Binding a mixed polar and hydrophobic surface on ArsD

A surface that mixes exposed methionines with charged side chains poses a chemical problem: a binder must cover the nonpolar atoms without stripping water from polar groups and leaving them unpaired. Such a site lies on the arsenical resistance operon trans-acting repressor ArsD from Clostridiaceae, where it spans helices, loops and strands. The binder here was an antibody Fv, examined as a ranked series of variants. All structures and outcomes were computed, and none was tested by experiment.

Target sequence: MSENCEIKIYEKALCCESGVCGPSVDPELLRITTVIRGLNKKGFGARRYNLSMHPMEFAKNPGLTELMKEKGMSVLPVTLMNGKIVKTGEYPSTEELSTWTGLQTEELEGSNDKLLTL

Starting design: VH: EVQLVQSGAEVKKPGASVKVSCKASGYTSTAAIYHWVRQAPGQGLEWIGGIFDVVELPKYRQKFQGRVTMTADTSTSTVYMELSSLRSEDTAVYYCARVVIYRDSSGRRVLDDVWGQGTLVTVSS VL: DVQVTQSPSSLSASVGDRVTITCRSSQSLLLGYSPTWLSWYLHKPGKAPQLLIYEVSKRASGVPDRFSGSGSGTDFTLTISSLQPEDFATYYCMQTTLMPATFGQGTKVEIK

Predicted complex (target, then binder):
């Protein structure tokens, strides 16, 4: 059971839906993709929302849309835990996620996707 | 209370462009989604595209891709829709609509939408 | 893109009739991780569209109880329990669950 911690990351529009633009992979996007999968394997409700594809998910969050009105696009990405803003301007680190969830960093990074990308 | 005022009617020749404005009046404390919708004579409502007003992230219906540009000016609380390479079948009333979602005192989600008065665009030779 | 199809395209009815309009989506709008953003609008010539129902079943402010919405997944219904003279109009469903947003083609409700 996912008993508690919903983690939602509201991010800027990406230049392509695969998250890859140009000849190289963005290491931060690779990392966050991996840790989101790790969280979900452990039953956390972790999700990423893209501004261009999920505008209604942004709109339903008045705290987020107030912040966007006040500070503009530089406030993204924004991380919410159980509806409360916990980080703005950058993705949470793997260490922050480990602290917030109680999972070990190895549990967050143990994805077969790393093997497939080699 | 927010009201939307659109720019006035336009008469254009085929091949020209039109830019319709939609200005929000009143206090707005949140970013909002704007939809652009048109109705040609004898036709149904047609979604053209949408934009989130503070971050200019438009999404368009495929048939308009390449001919439509939506922009937002946060300093004037105005959004714009520009349609190029006009044809007679683009004759229509064009509406903007502003959507916000908030929670009321009981915690329920409430959707509030406001529509502009419409802008008649006539394309004729 | 998601296609949304209304049925019927038009109908004739009398004041007091129960009217049912359906809206079918080409893809499920039940995502599990977000609400279903399915709305119903009333539209009369010369006026802006008026929101009746949002989020499948929630009435917009000021909308009378005779309007109700239901459904899930791909099938959605607007019901007018007792048609009033002001209800003769064209009705549209619209989805914003899966961008880009799409309207149904409309259902014209005419006086018999």
């Amino acid at each position: 059971m996912s008993e508690n911690c919903e983690i939602k990351i509201y991010e800027k529009a990406l230049c392509c839906e695969s998250g890859v633009c140009g000849p190289s992979v963005d290491p931060e996007l690779l990392r966050i993709t991996t840790v989101i999968r790790g969280l979900n394997k452990k039953g956390f409700g972790a999700r990423r929302y893209n501004l261009s594809m999920h505008p209604m998910e942004f709109a339903k969050n008045p705290g987020l849309t107030e912040l966007m009105k006040e500070k503009g696009m530089s406030v993204l990405p924004v991380t919410l835990m159980n509806g409360k803003i916990v980080k703005t301007g950058e993705y949470p680190s793997t260490e922050e996620l480990s602290t917030w969830t109680g999972l070990q960093t190895e549990e967050l990074e143990g994805s077969n996707d790393k093997l497939l990308t080699l | 209370e927010v009201q939307l005022v659109q720019s006035g009617a336009e008469v254009k020749k085929p091949g020209a462009s039109v830019k319709v404005s939609c200005k929000a009046s009143g206090y707005t404390s949140t970013a909002a989604i704007y939809h652009w919708v048109r109705q040609a004579p004898g036709q149904g409502l047609e979604w053209i595209g949408g934009i989130f007003d503070v971050v200019e992230l438009p999404k368009y219906r495929q048939k308009f891709q390449g001919r439509v540009t939506m922009t937002a000016d946060t300093s004037t609380s105005t959004v714009y829709m520009e349609l190029s390479s006009l044809r007679s079948e683009d004759t229509a009333v064009y509406y903007c609509a502003r959507v916000v979602i908030y929670r009321d005192s009981s915690g329920r989600r409430v959707l509030d939408d406001v529509w502009g008065q419409g802008t008649l665009v006539t394309v004729s030779s | 893109d998601v296609q949304v199809t209304q049925s019927p395209s038009s109908l004739s009815a009398s004041v007091g009739d129960r009217v049912t309009i359906t809206c079918r989506s080409s893809q499920s709008l039940l995502l599990g991780y977000s609400p279903t953003w399915l709305s119903w609008y009333l539209h009369k010539p010369g006026k802006a569209p008026q929101l009746l129902i949002y989020e499948v079943s929630k009435r917009a402010s000021g909308v009378p109880d005779r309007f109700s919405g239901s459904g899930s997944g791909t099938d959605f219904t607007l019901t007018i329990s007792s048609l009033q003279p002001e209800d003769f109009a064209t009705y549209y469903c619209m989805q914003t669950t899966l961008m880009p947003a799409t309207f149904g083609q409309g259902t014209k409700v005419e006086i018999k």

Binder residues are marked heavy or light, and numbering runs sequentially along each chain rather than by an antibody scheme. In the starting model, the heavy loops lay mostly against the target's helices, while light CDR-L1 reached from helical E57 and K60 to strand residues R47 and Y49 of the target.

Step 1 combined heavy T30L with light W37Y, and computed binding went up. In CDR-H1, heavy T30 had rested on target T65 and E66, whereas the leucine found no lasting partner. In CDR-L1, the tyrosine kept tryptophan's contact with target M56 and its hydrogen bond to E57, but left K60. Backbone hydrogen bonds to target K8 and R47 appeared nearby, while CDR-H1 lost those to T65 and K69. These exchanges did not reveal which mutation helped. Both were carried forward.

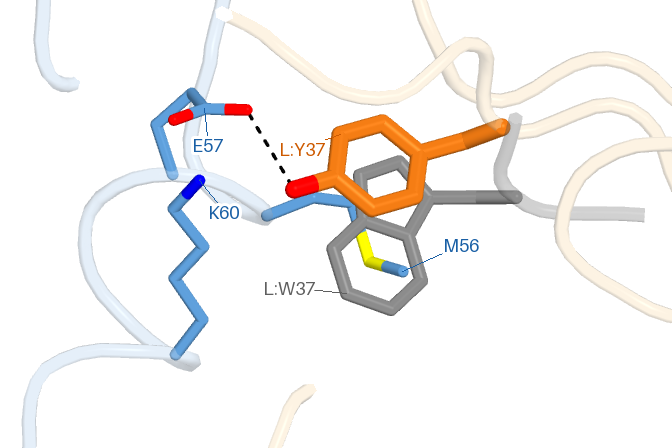
Light W37Y with target M56, E57 and K60, showing the old side chain in gray, the new one in orange and target residues in blue. These views use one predicted model apiece and draw its polar contacts as dashes; a bond that most other predictions lack is treated as absent in the text.

Step 2, heavy A31L with light L98M, was predicted to be strongly deleterious. The alanine had touched target T65, and the CDR-L3 leucine had touched target M53. The variant could not be placed reliably. Leucine may have crowded a space suited to a methyl group, but the methionine could also have been responsible, and neither was kept.

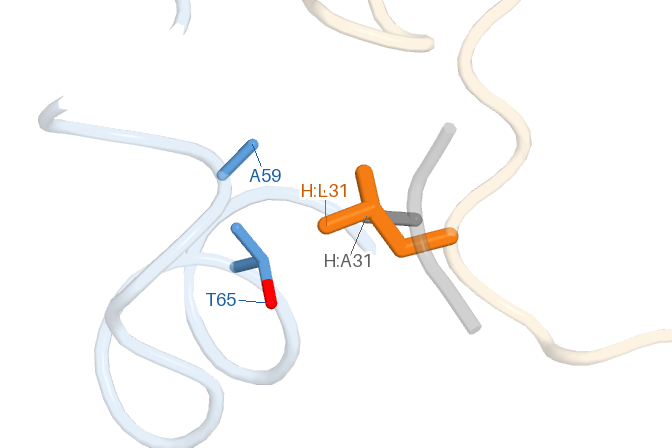
Heavy A31L, overlaid on the earlier pose, beside target A59 and T65.

In step 3, light S34G and light Y37W left predicted affinity about unchanged. Glycine gave up the serine's hydrogen bond to target Y49 and only grazed that residue. Tryptophan reached target K60 while retaining M56 and the bond to E57. A loss and a gain may have cancelled, and the step 1 variant remained the best design so far.

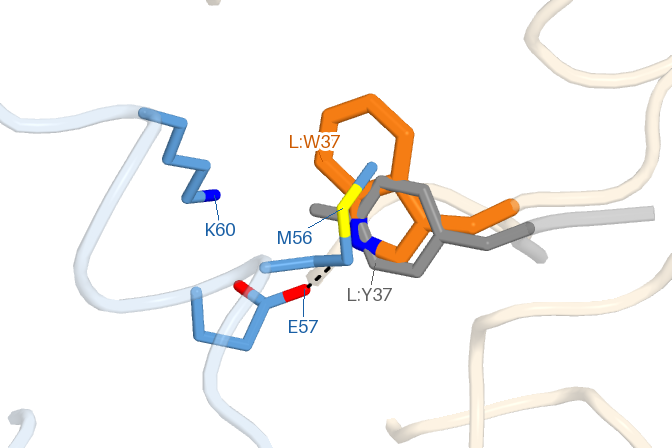
Light Y37W among target M56, E57 and K60.

Step 4 paired heavy I33L with light L31Y, and the modelled interaction became much weaker. Heavy I33 had fitted against target P55, M56 and A59, while light L31 had made a backbone hydrogen bond with target R47. No dependable pose emerged, so altered branching and added aromatic bulk were only possible explanations. The pair was dropped.

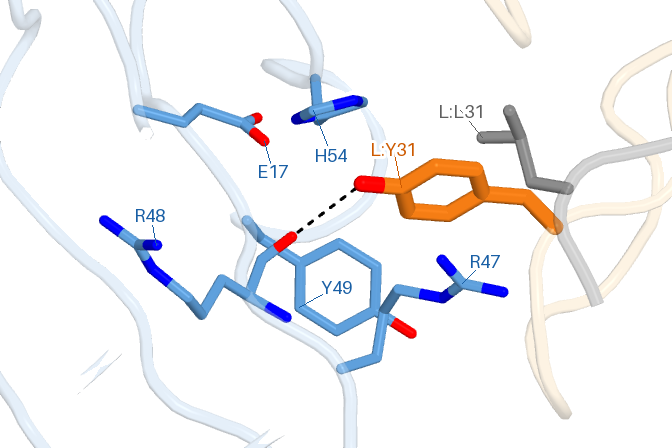
Light L31Y near target R47, R48, Y49 and H54.

With light S34R alone in step 5, computed binding went down sharply. The serine had lain against target Y49 and hydrogen-bonded to it, but arginine gave no credible complex and was discarded. A long cationic chain probably suited this close approach poorly, especially near target R47.

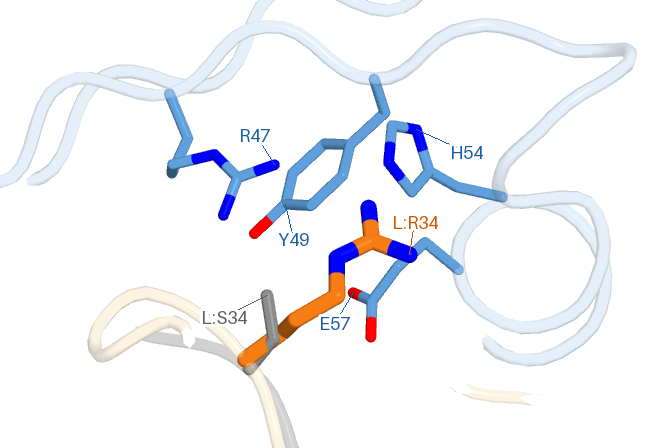
Light S34R, placed on the earlier pose, with target R47, Y49, H54 and E57.

Step 6 introduced light G32Y and light S34F, and predicted affinity decreased greatly. The glycine had skimmed target R47 and Y49, and phenylalanine removed the hydroxyl of the serine beside Y49. The binding geometry became uncertain, perhaps because the rings held the loop away from the strand. Both small residues stayed.

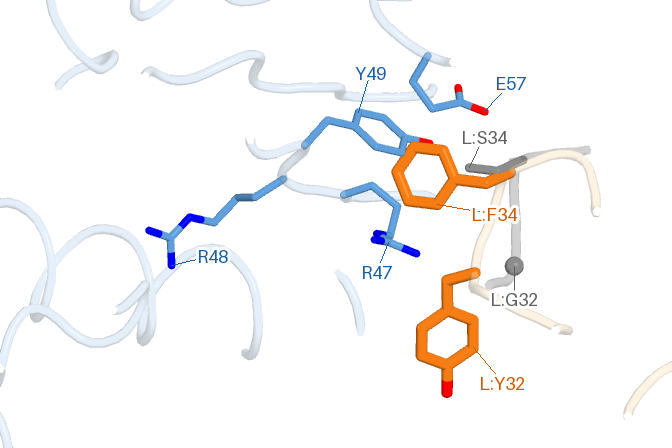
Light G32Y and S34F, superimposed on the earlier pose, with target R47, R48, Y49 and E57.

Heavy K59E and light L98F, in step 7, made the modelled interaction far weaker. The first reversed a CDR-H2 charge at the fringe of target S52, and the second enlarged a side chain lying on target M53. Without a trustworthy pose, the effects of charge and size could not be separated. Neither mutation was retained.

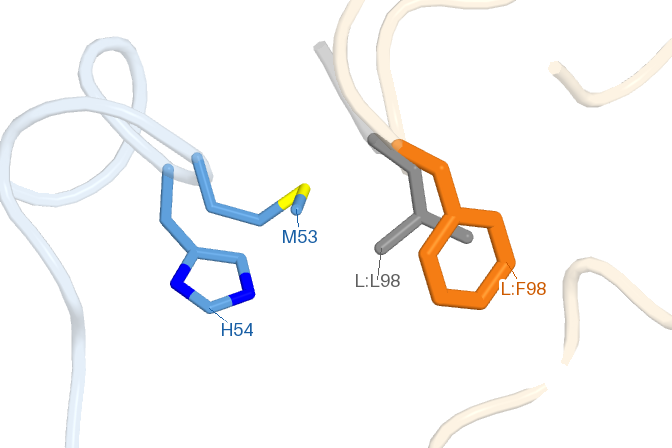
Light L98F, overlaid on the earlier pose, beside target M53 and H54.

Step 8 tried heavy A31N with heavy I33W, a pair predicted to be highly deleterious. A polar amide replaced the methyl against target T65, and an indole replaced the isoleucine against target P55, M56 and A59. No convincing arrangement was found, possibly because CDR-H1 lacked room for them, and the pair was set aside.

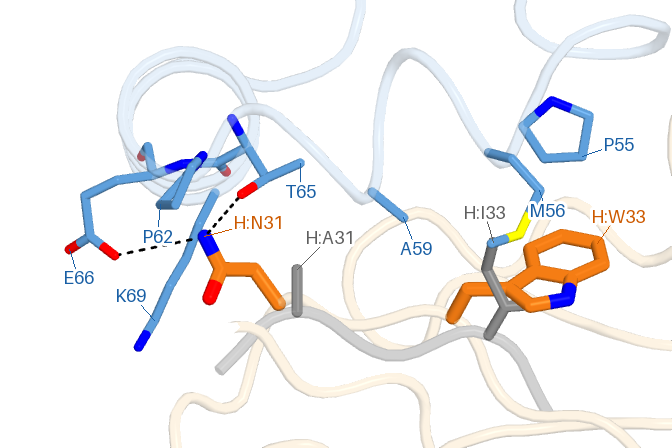
Heavy A31N and I33W with target residues including P55, M56, A59 and T65.

In step 9, light Y33S and light M99L sent computed binding far down. The tyrosine had covered target G45 and R47 and made a backbone hydrogen bond with K8. The CDR-L3 methionine had nestled against target M53 and P55, bonding backbone to backbone with M53. Branched leucine may have fitted less well than flexible methionine, but the variant had no reliable pose to confirm this and was not kept.

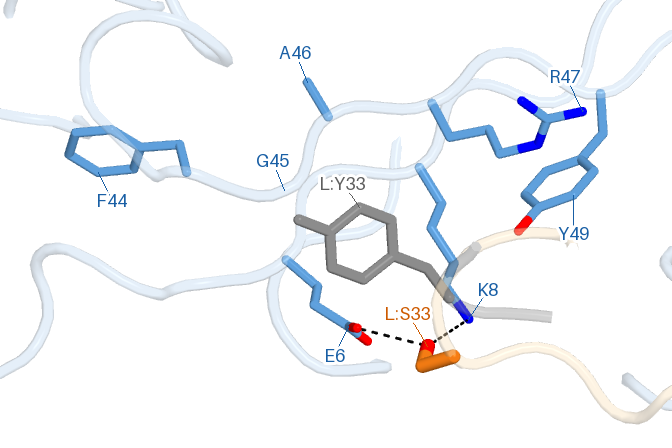
Light Y33S near target K8, G45, R47 and Y49.

Step 10 brought heavy F52Y together with heavy I101V, and predicted affinity decreased steeply. The CDR-H2 phenylalanine had sat among target L51, F58 and A59, a nonpolar setting where a hydroxyl might go unpaired. Valine shortened the CDR-H3 side chain that had met target M56 and K60. Either could explain why the complex was no longer modelled with confidence, and both were rejected.

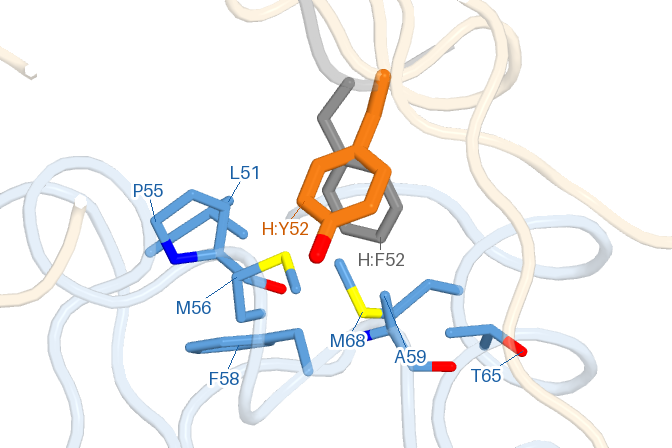
Heavy F52Y, placed on the earlier pose, among target L51, F58, A59 and M68.

For light Y33R with light M99F, in step 11, the modelled interaction was much weaker. Arginine put a positive charge where tyrosine had touched target R47, and phenylalanine put a rigid ring where methionine had met target M53 and P55. Repulsion and crowding were plausible, though the pose was too uncertain to show either. The best design so far was unchanged.

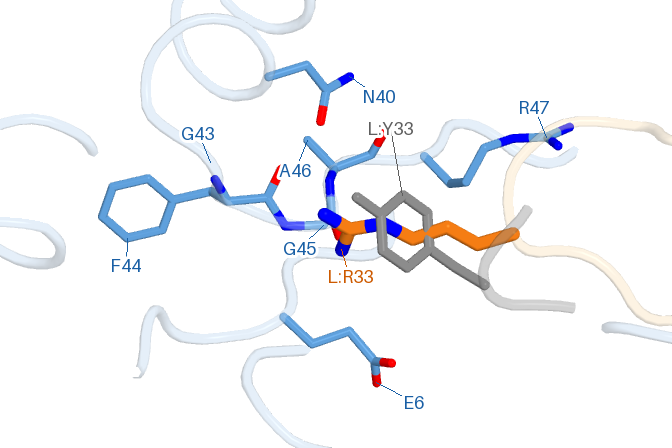
Light Y33R, superimposed on the earlier pose, near target E6, F44, G45 and R47.

Step 12 made light Y37W alone, which was predicted to be beneficial. Both rings hydrogen-bonded to target E57, but the broader indole spanned M56 and K60, presumably using the lysine's hydrocarbon stem. Light T96 also gained contact with target M56, while heavy R109 left K60. Tryptophan was carried forward.

The best design so far now differed from the start only by heavy T30L, which isolated that mutation as favorable, although its contacts did not explain why. Comparison with step 3 also suggested that light S34G had offset the tryptophan's benefit.

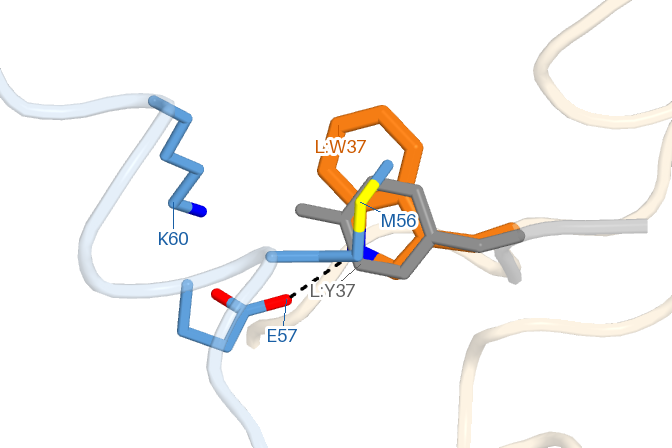
Light Y37W beside target M56, E57 and K60.

With light W37M in step 13, computed binding went down a long way. Methionine still touched target M56 and K60 but could not donate a hydrogen bond to E57. New bonds from light S34 to target E57 and light P35 to target K60 evidently did not compensate. The position appeared to favor a ring bearing a donor, which tryptophan and tyrosine both supplied. Tryptophan stayed.

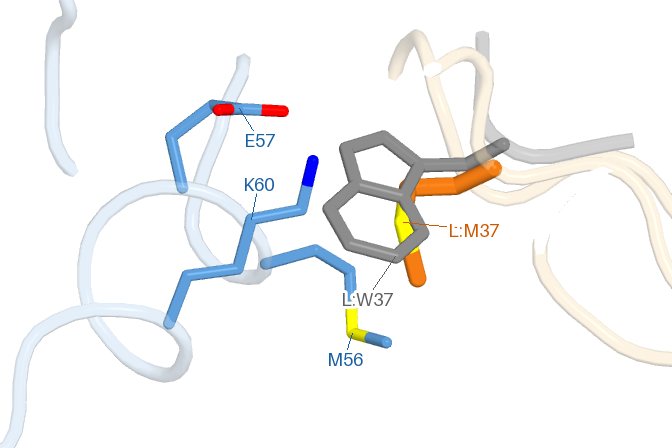
Light W37M with target M56, E57 and K60.

Step 14, heavy F52R with light Y33W, greatly decreased predicted affinity. Arginine brought a charge to the patch formed by target L51, F58 and A59, where shedding its water would probably be costly. Tryptophan enlarged the ring beside target G45 and R47. No secure placement resulted, so neither could be singled out, and both were dropped.

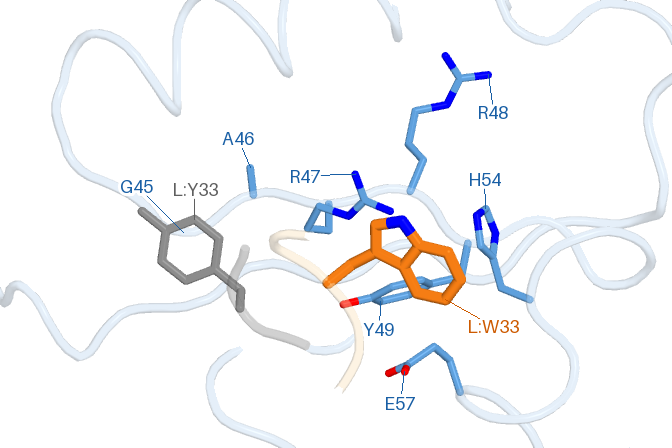
Light Y33W, overlaid on the earlier pose, near target G45, R47, Y49 and H54.

Step 15 combined heavy L57F with light Y33G, and the modelled interaction became stronger. In CDR-H2, leucine had touched only target L51, whereas phenylalanine also reached A13, S52 and M73. Glycine surrendered the tyrosine's packing but kept the backbone hydrogen bond to target K8 and added one to Y49. Elsewhere, light L31 gained target H54, and light S34 lost its bond to Y49. Fuller nonpolar coverage, a more pliable light loop or both may have helped. The mutations were carried forward together.

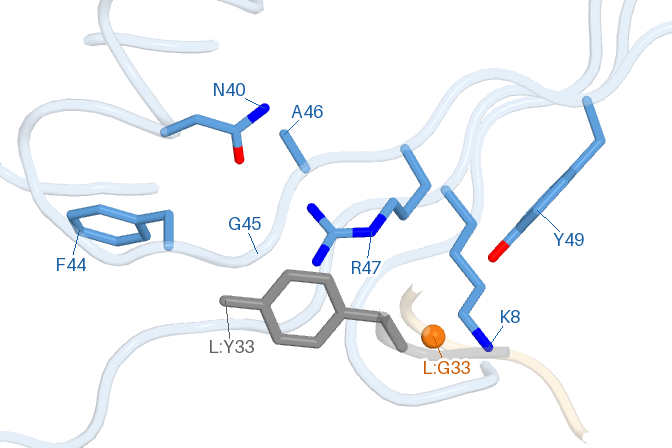
Light Y33G with target residues including K8, G45, R47 and Y49.

Light S34F alone, in step 16, was predicted to be severely deleterious. The ring added target R47 and H54 to the serine's contacts with Y49 and E57. However, light G32 and G33 lost backbone hydrogen bonds to target Y49 and K8, respectively, and light L31 lost H54. The extra packing seemed to come at the expense of the surrounding loop, and serine was retained.

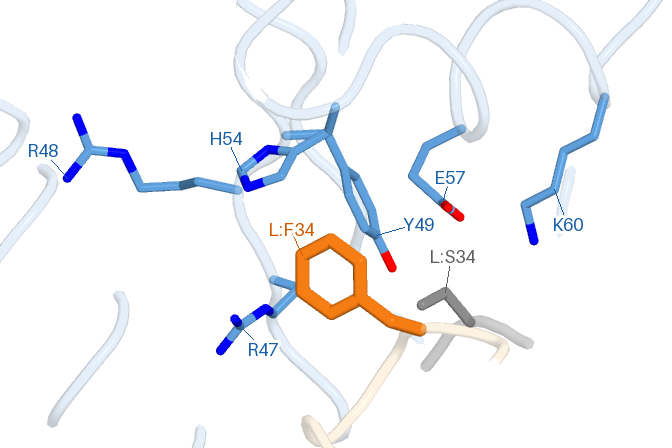
Light S34F among target R47, Y49, H54 and E57.

In step 17, heavy I33V and light P35A decreased predicted affinity sharply. Isoleucine had covered target P55, M56 and A59, but valine scarcely reached A59. Alanine exchanged proline's contact with target K60 for a backbone hydrogen bond to E57. The binder shifted, losing further contacts with target M56, H54 and Y49. Reduced packing or a looser loop may have been responsible, and neither mutation was kept.

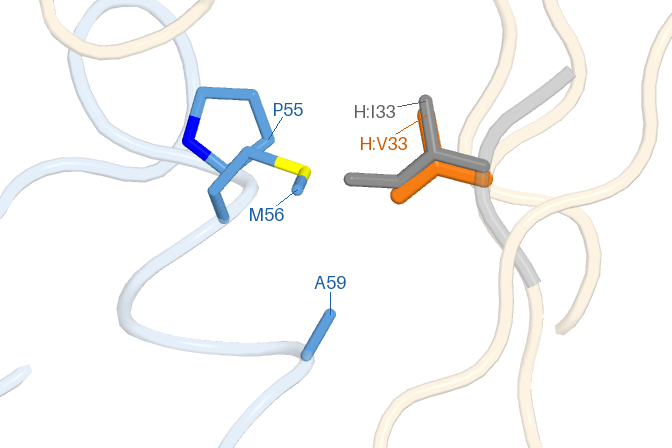
Heavy I33V beside target P55, M56 and A59.

The overall best was the step 15 design, which carried heavy T30L, heavy L57F and light Y33G. Its interface was modelled with confidence, and its computed binding was far above that of the start.

Final design: VH: EVQLVQSGAEVKKPGASVKVSCKASGYTSLAAIYHWVRQAPGQGLEWIGGIFDVVEFPKYRQKFQGRVTMTADTSTSTVYMELSSLRSEDTAVYYCARVVIYRDSSGRRVLDDVWGQGTLVTVSS VL: DVQVTQSPSSLSASVGDRVTITCRSSQSLLLGGSPTWLSWYLHKPGKAPQLLIYEVSKRASGVPDRFSGSGSGTDFTLTISSLQPEDFATYYCMQTTLMPATFGQGTKVEIK

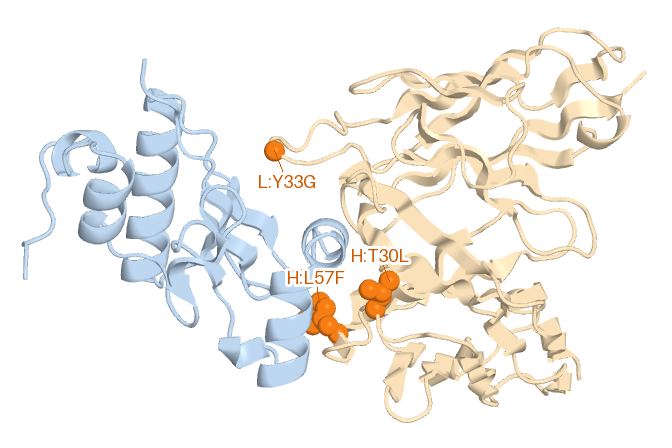
The whole final complex, with the target in pale blue, the binder in pale orange and side chains that differ from the start as orange spheres.

Taken together, the predictions favored closely fitted nonpolar side chains over the target's hydrophobic surface: heavy I33 on P55, M56 and A59, heavy F52 on L51, F58, A59 and M68, and heavy F57 reaching A13 and M73. Heavy I101 covered target M56 and K60, and light L98 and M99 covered target M53. These preferences came from paired mutations, so their individual weights remained uncertain. Leucine was favored at heavy 30 despite having no steady contact.

At the polar edge, the predictions favored tryptophan at light 37, packing against target M56 and K60 while donating a hydrogen bond to E57. They also favored a compact light G32, G33 and S34 segment, whose backbone could bond to target K8, R47 and Y49. They disfavored bulky residues at light 34 and loss of the aromatic donor at light 37. With less certainty, they also argued against enlarging heavy A31, reshaping heavy I33 or light M99, and adding polarity at heavy F52.